The binder covered a patch of the transcription elongation factor GreA where strands and loops meet the edge of a helix, mixing nonpolar side chains with lysines and arginines. Structures and binding effects here were all inferred by computation rather than observed.

Target: MSDRIYLTRDGYNRLKEELHLLMTETRKEVLEKIAEARSHGDLSENAEYDAAREEQSQLEAKIGEIENKLASATILDPKQIKTDRVYILTSVKLRNLDAEDEIIEYTLVSSEEADSDLGKISVRSPVGRSLIGKSVGDKVTISVPKGELHYEILDIFVK

Starting binder: GEPESYTEAQIRAELREALRERNRDEGEPPPTDGDVFIAFATLVELGDNPSDPAALREFIEMIR

Substitutions were always in the binder, and the partners named for them belong to the target. Each trial was compared with the best design so far, the parent sequence.

Trial 1 was Val44Pro + Asp48Glu. Val44, in the binder's second helix, lay against Arg4 and Tyr6, and loop residue Asp48 paired with Arg129. Set against the parent sequence, the variant was a far weaker predicted binder. No reliable pose emerged, plausibly because proline disrupted the helix.

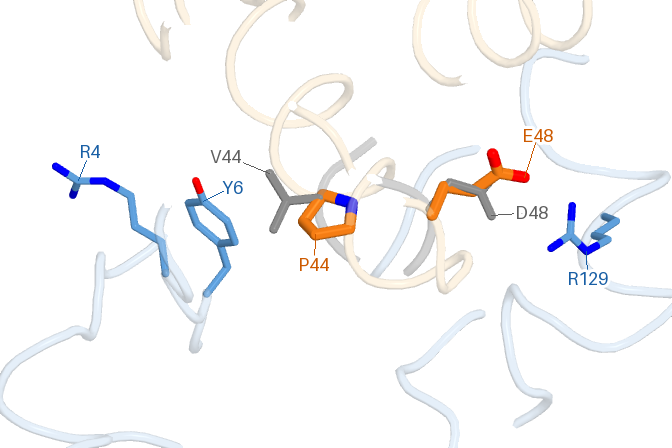
Val44Pro + Asp48Glu by target Arg4, Tyr6 and Arg129, with old side chains gray, new ones orange and target residues blue. Throughout, dashed lines are the polar contacts of just the one model drawn; the discussion ignores those that don't recur across predictions.

Trial 2 was Glu8Tyr + Ile38Trp. Glu8, in the first helix, touched Met1 and paired with Arg4; Ile38, in the second, nestled against Ile81, Tyr87 and Ile88. Given these, the binder was expected to bind far worse. Its placement became uncertain, perhaps because tryptophan overfilled a snug site.

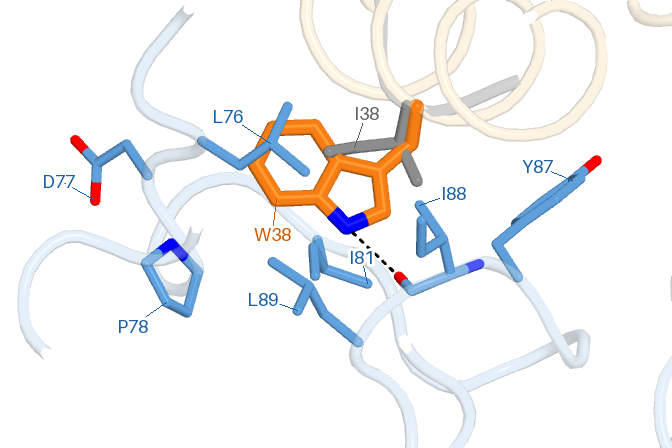
Ile38Trp by target Ile81, Tyr87 and Ile88.

Trial 3 was Asp35Glu + Glu45Ser, both in the second helix. Asp35 paired with Lys82, while Glu45 hydrogen-bonded to Tyr6's backbone and touched Tyr6, Ile88 and Ser110. The pair yielded a firmer modelled grip and was carried forward. Glu35 kept its salt bridge, and Ser45 made a backbone hydrogen bond to Arg124. Removing a charge from partly nonpolar surroundings may have helped.

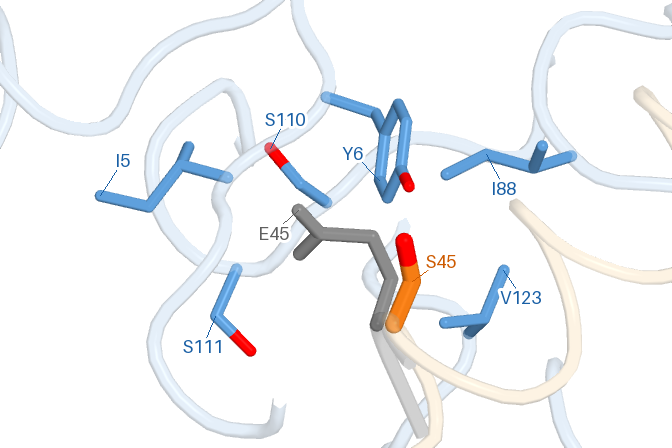
Glu45Ser by target Tyr6, Ile88 and Ser110.

Trial 4 was Ser45Ile + Leu46Gln. Ser45 bonded to Arg124, and Leu46 rested on Val123 and Arg129. The variant was a far weaker predicted binder. Ile45 added packing, but Gln46 left Val123, and binder Ile38 and Met62 lost Ile88 and Ile132, respectively. Crowding at 45 or polarity at 46 could have been responsible.

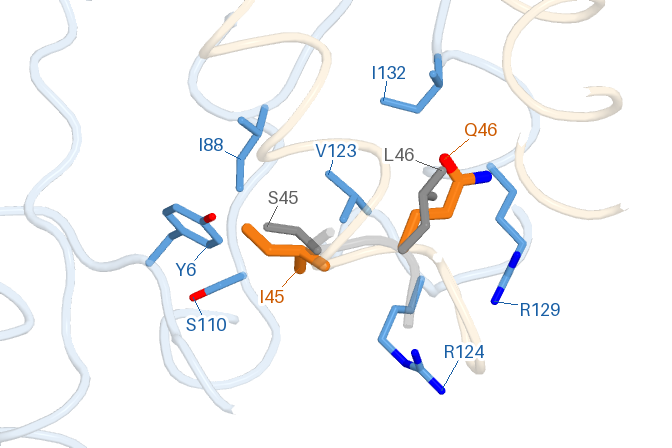
Ser45Ile + Leu46Gln by target Ile88, Val123 and Arg129.

Trial 5 was Thr42Trp + Asp48Glu. Thr42, midway along the second helix, hydrogen-bonded to Ile88's backbone and touched Ile88 and Ile132; Asp48 had begun beside Arg129. With these, binding was expected to be far worse. No dependable pose remained, probably because a bulky ring could not replace threonine's close-fitting hydroxyl.

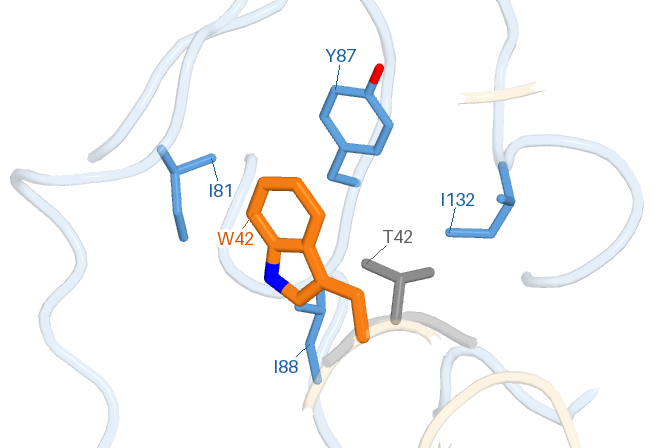
Thr42Trp by target Ile88 and Ile132.

Trial 6 was Ser45Val + Gly47Phe + Ile63Val. Ser45 bonded to Arg124, loop residue Gly47 grazed it, and third-helix Ile63 met Arg85 and Gly133. The result gripped more firmly in the model and became the parent sequence. Val45 fitted among Tyr6, Ile88, Ser110 and Val123, Phe47 added a backbone hydrogen bond to Arg124, and Val63 kept the old contacts. Compact nonpolar filling at 45 was a plausible, though not isolated, cause.

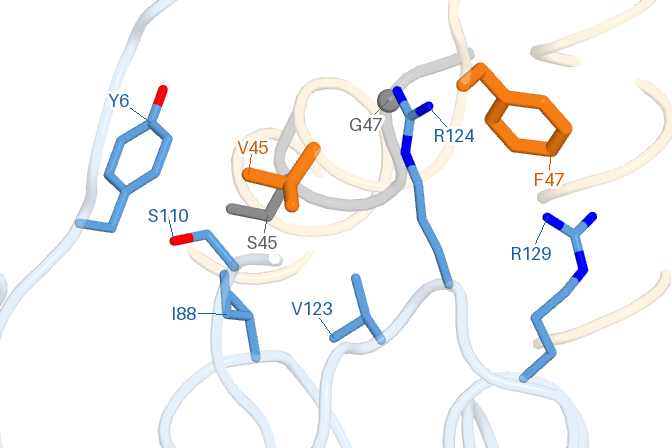
Ser45Val + Gly47Phe by target Tyr6, Ile88, Val123 and Arg124.

Trial 7 was Asp48Glu + Asn49Asp. Asp48 now paired with Arg124, and its loop neighbor had no lasting partner. The variant was a roughly equivalent predicted binder and was not kept. Glu48 only brushed Ser2 and Arg124, and Asp49 stayed free, suggesting the salt bridge was dispensable.

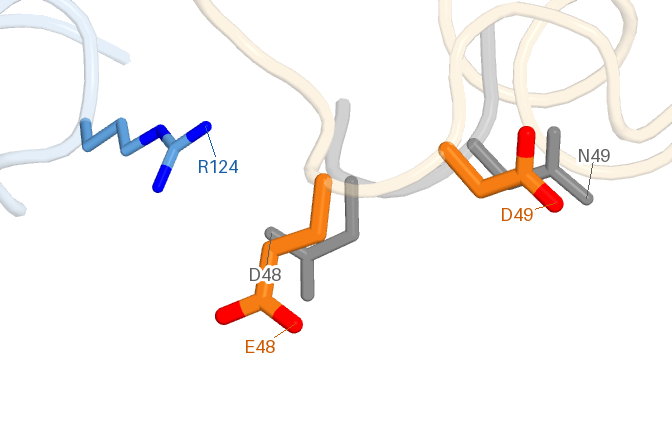
Asp48Glu + Asn49Asp by target Arg124.

Trial 8 was Phe37Glu + Asp48Glu. Second-helix Phe37 leaned on Leu76, and Asp48 paired with Arg124. So altered, the binder was expected to bind about the same, and the parent sequence stayed. Glu37 had no persistent contact and Glu48 hardly any, so the ring apparently contributed little.

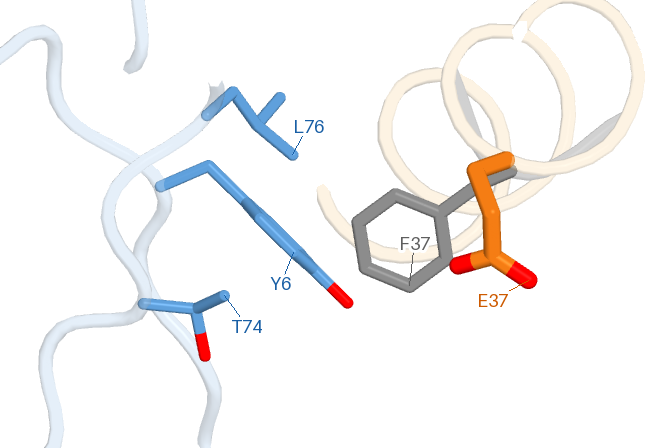
Phe37Glu by target Tyr6, Thr74 and Leu76.

Trial 9 was Glu8Ile + Leu19Tyr + Met62Trp. Glu8 paired with Arg4, first-helix Leu19 skimmed Tyr87, and third-helix Met62 lay on Ile132. These yielded a far looser computed grip. The pose was unresolved; lost charge pairing or crowding by either new ring might explain it.

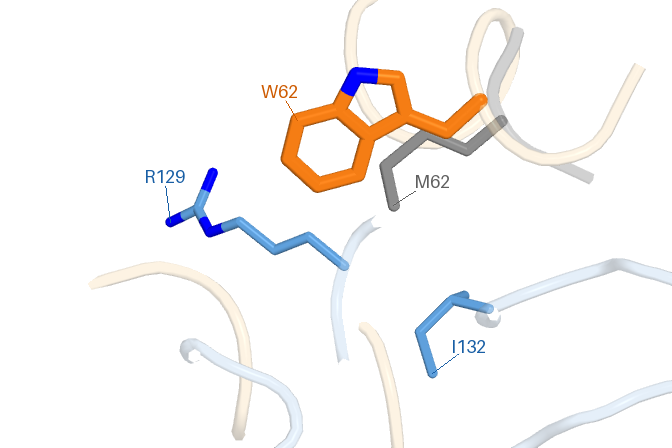
Met62Trp by target Arg129 and Ile132.

Trial 10 was Phe40Tyr + Val63Thr. Second-helix Phe40 grazed Arg4 and Tyr6, while Val63 touched Gly133 and made a backbone hydrogen bond to Arg85. The variant was a weaker predicted binder. Thr63 retained both contacts and Tyr40 still grazed Tyr6, though binder Glu35 lost Tyr87. The contacts offered no clear explanation.

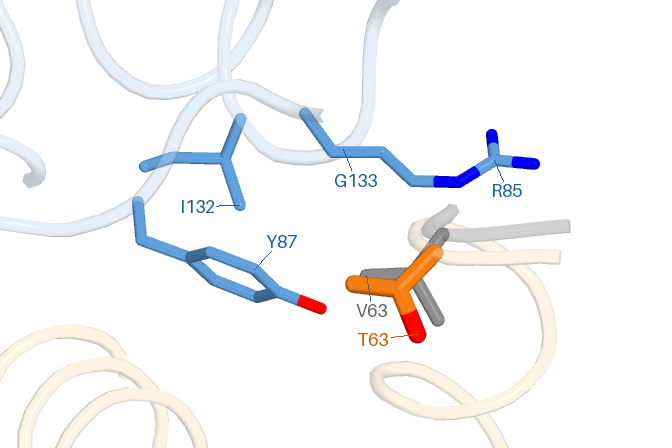
Val63Thr by target Arg85, Tyr87 and Gly133.

Trial 11 was Glu28Tyr + Ala41Lys + Phe47Met. Loop residue Glu28 had no regular partner, second-helix Ala41 sat on Tyr6, and Phe47 bonded to Arg124. Given these, the binder was expected to bind far worse. Tyr28 brushed Asp84, Lys41 met Ile88 instead of Tyr6, and Met47 lost the bond. Binder Ile38 and Val45 also shed packing, suggesting that the long, charged lysine unseated the helix.

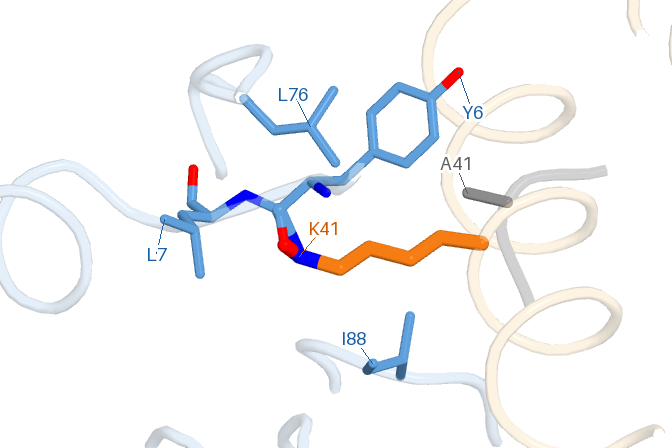
Ala41Lys by target Tyr6, Leu76 and Ile88.

Trial 12 was Ala18Phe + Gly34Ala + Phe37Glu + Asp48Glu. First-helix Ala18 had no steady contact, second-helix Gly34 skimmed Gln80, Phe37 lay on Leu76, and Asp48 paired with Arg124. The combination yielded a firmer predicted grip and became the parent sequence. Phe18 stayed clear of the target, Ala34 brushed Asp77, Gln80 and Ile81, and both glutamates made only glancing contact. Since those two were neutral in trial 8, the gain probably involved Phe18 or Ala34, perhaps through alanine stabilizing the helix.

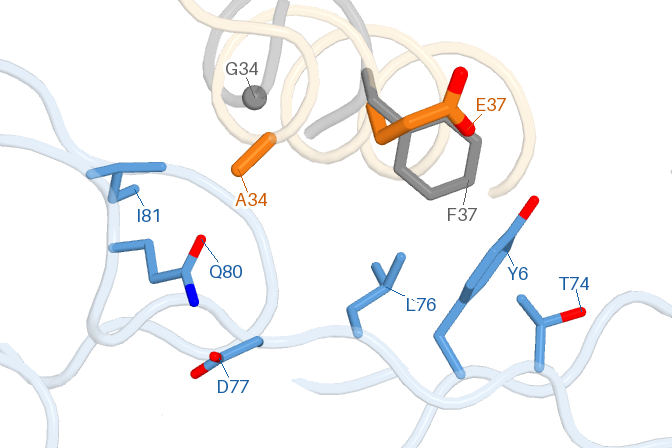
Phe37Glu + Gly34Ala by target Leu76, Asp77, Gln80 and Ile81.

Trial 13 was Arg22Thr + Glu28Ala + Thr32Ala + Glu48Lys. First-helix Arg22 paired with Asp84 and lay along Arg85, Glu28 touched Lys82, and loop residues Thr32 and Glu48 grazed Gln80 and Arg124, respectively. The variant was a weaker predicted binder. Thr22 hydrogen-bonded to Arg85, both alanines lost contact, and Lys48 still grazed Arg124. Binder Glu26 also lost Arg85, so a thinner salt-bridge network may have been the cost.

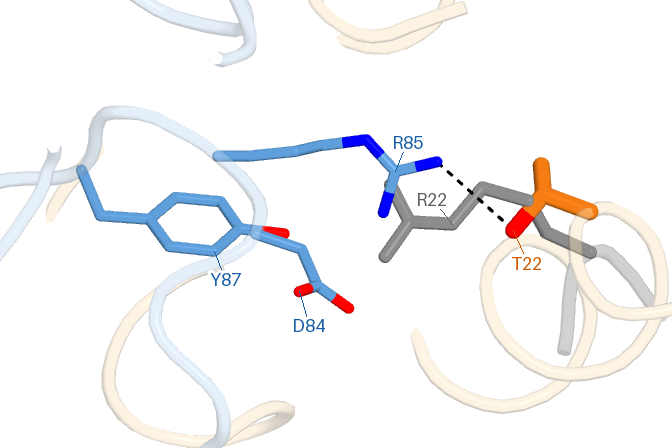
Arg22Thr by target Asp84, Arg85 and Tyr87.

Trial 14 was Glu28Asp + Val45Tyr. Glu28 touched Lys82, and Val45 sat among Tyr6, Ile88, Ser110 and Val123. With these, binding was expected to be far worse. The binder shifted, Asp28 lost contact, and Tyr45 kept only Ile88, probably being too large for valine's niche.

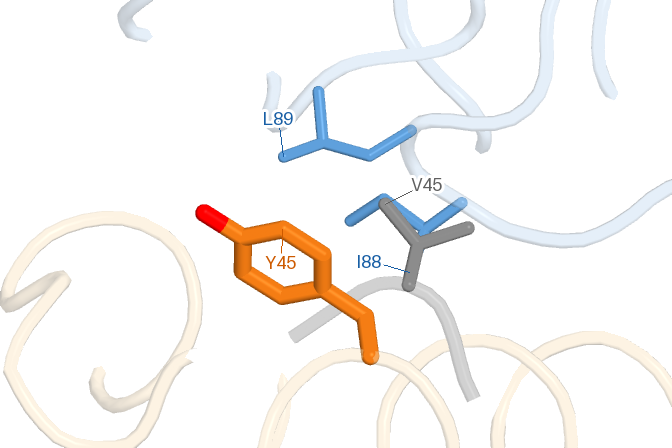
Val45Tyr by target Ile88 and Leu89, with the old binder laid onto the new pose.

Trial 15 was Glu26Arg + Glu28Asn + Val44Asn + Leu46Tyr. First-helix Glu26 paired with Arg85, Glu28 touched Lys82, Val44 touched Arg4, and Leu46 rested on Arg129. The modelled grip was about as firm, and the parent sequence stayed. Arg26 paired with Asp84 instead, Asn28 kept Lys82, Asn44 hydrogen-bonded to Tyr6, and Tyr46 spread across Val123, Arg129 and Ile132. These sites seemed adaptable, although gains and losses may have cancelled.

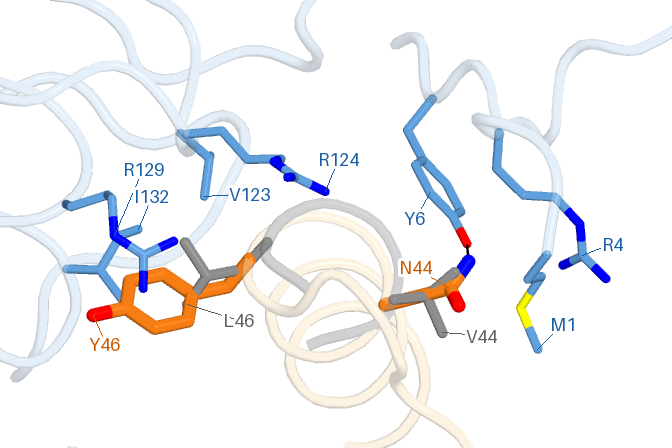
Leu46Tyr + Val44Asn by target Tyr6, Val123, Arg129 and Ile132.

Trial 16 was Glu8Asp + Glu37Arg. Glu8 touched Met1 and paired with Arg4; Glu37 skimmed Leu76. The variant was an approximately equivalent predicted binder and was not adopted. Asp8 preserved the salt bridge, and Arg37 merely brushed Leu76 and Gln80, probably too peripheral for its charge to matter.

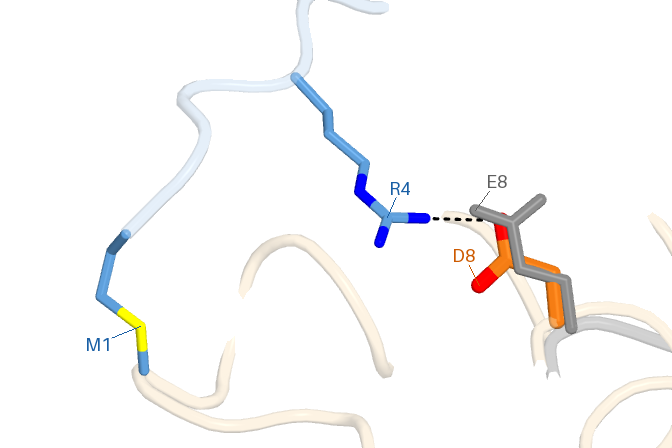
Glu8Asp by target Met1 and Arg4.

Trial 17 was Glu28Asp + Glu35Arg + Phe40Leu + Phe47Tyr. Glu28 touched Lys82, Glu35 lay on Ile81, Phe40 grazed Arg4 and Tyr6, and Phe47 bonded to Arg124. Given these, the binder was expected to bind worse. Asp28 paired with Lys82, Arg35 traded Ile81 for Asp84 and Lys82's backbone, Leu40 lost contact, and Tyr47 kept the bond. The new salt bridges possibly failed to repay lost packing.

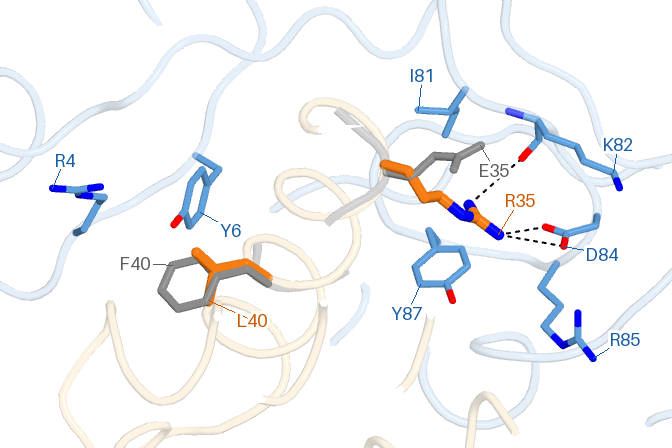
Glu35Arg + Phe40Leu by target Tyr6, Ile81, Lys82 and Asp84.

The best design came from trial 12 and retained the gains of trials 3 and 6. It was predicted to bind far better than the starting binder, with a confidently modelled interface.

Final binder: GEPESYTEAQIRAELREFLRERNRDEGEPPPTDAEVEIAFATLVVLFENPSDPAALREFIEMVR

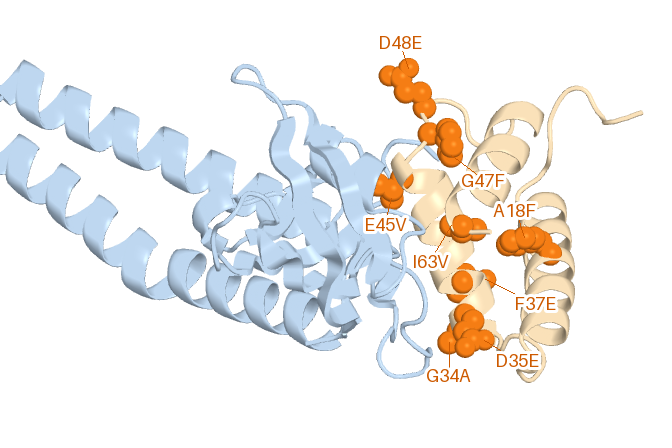
The final complex, with the target pale blue, the binder pale orange and side chains differing from the start as orange spheres.

The predictions favored a closely fitted second helix, though substitutions came in groups and individual roles remained inferences. At the center, they favored binder Ile38 against the nonpolar cluster around target Ile81, Tyr87 and Ile88, a small Ala41 on Tyr6, Thr42 bonded to Ile88's backbone, and a compact Val45 between Tyr6 and Val123. Leucine or tyrosine suited binder position 46 beside Arg129, and the third helix's Met62 and Val63 covered Ile132 and Gly133.

At the rim, the favored designs kept an acid at binder position 8 for target Arg4, a backbone bond from Phe47 to Arg124, and complementary charges at 22 and 26 for Asp84 and Arg85. Binder positions 37 and 48 appeared permissive. The predictions argued against proline at 44, lysine at 41 and large aromatic rings at 38, 42, 45 and possibly 62.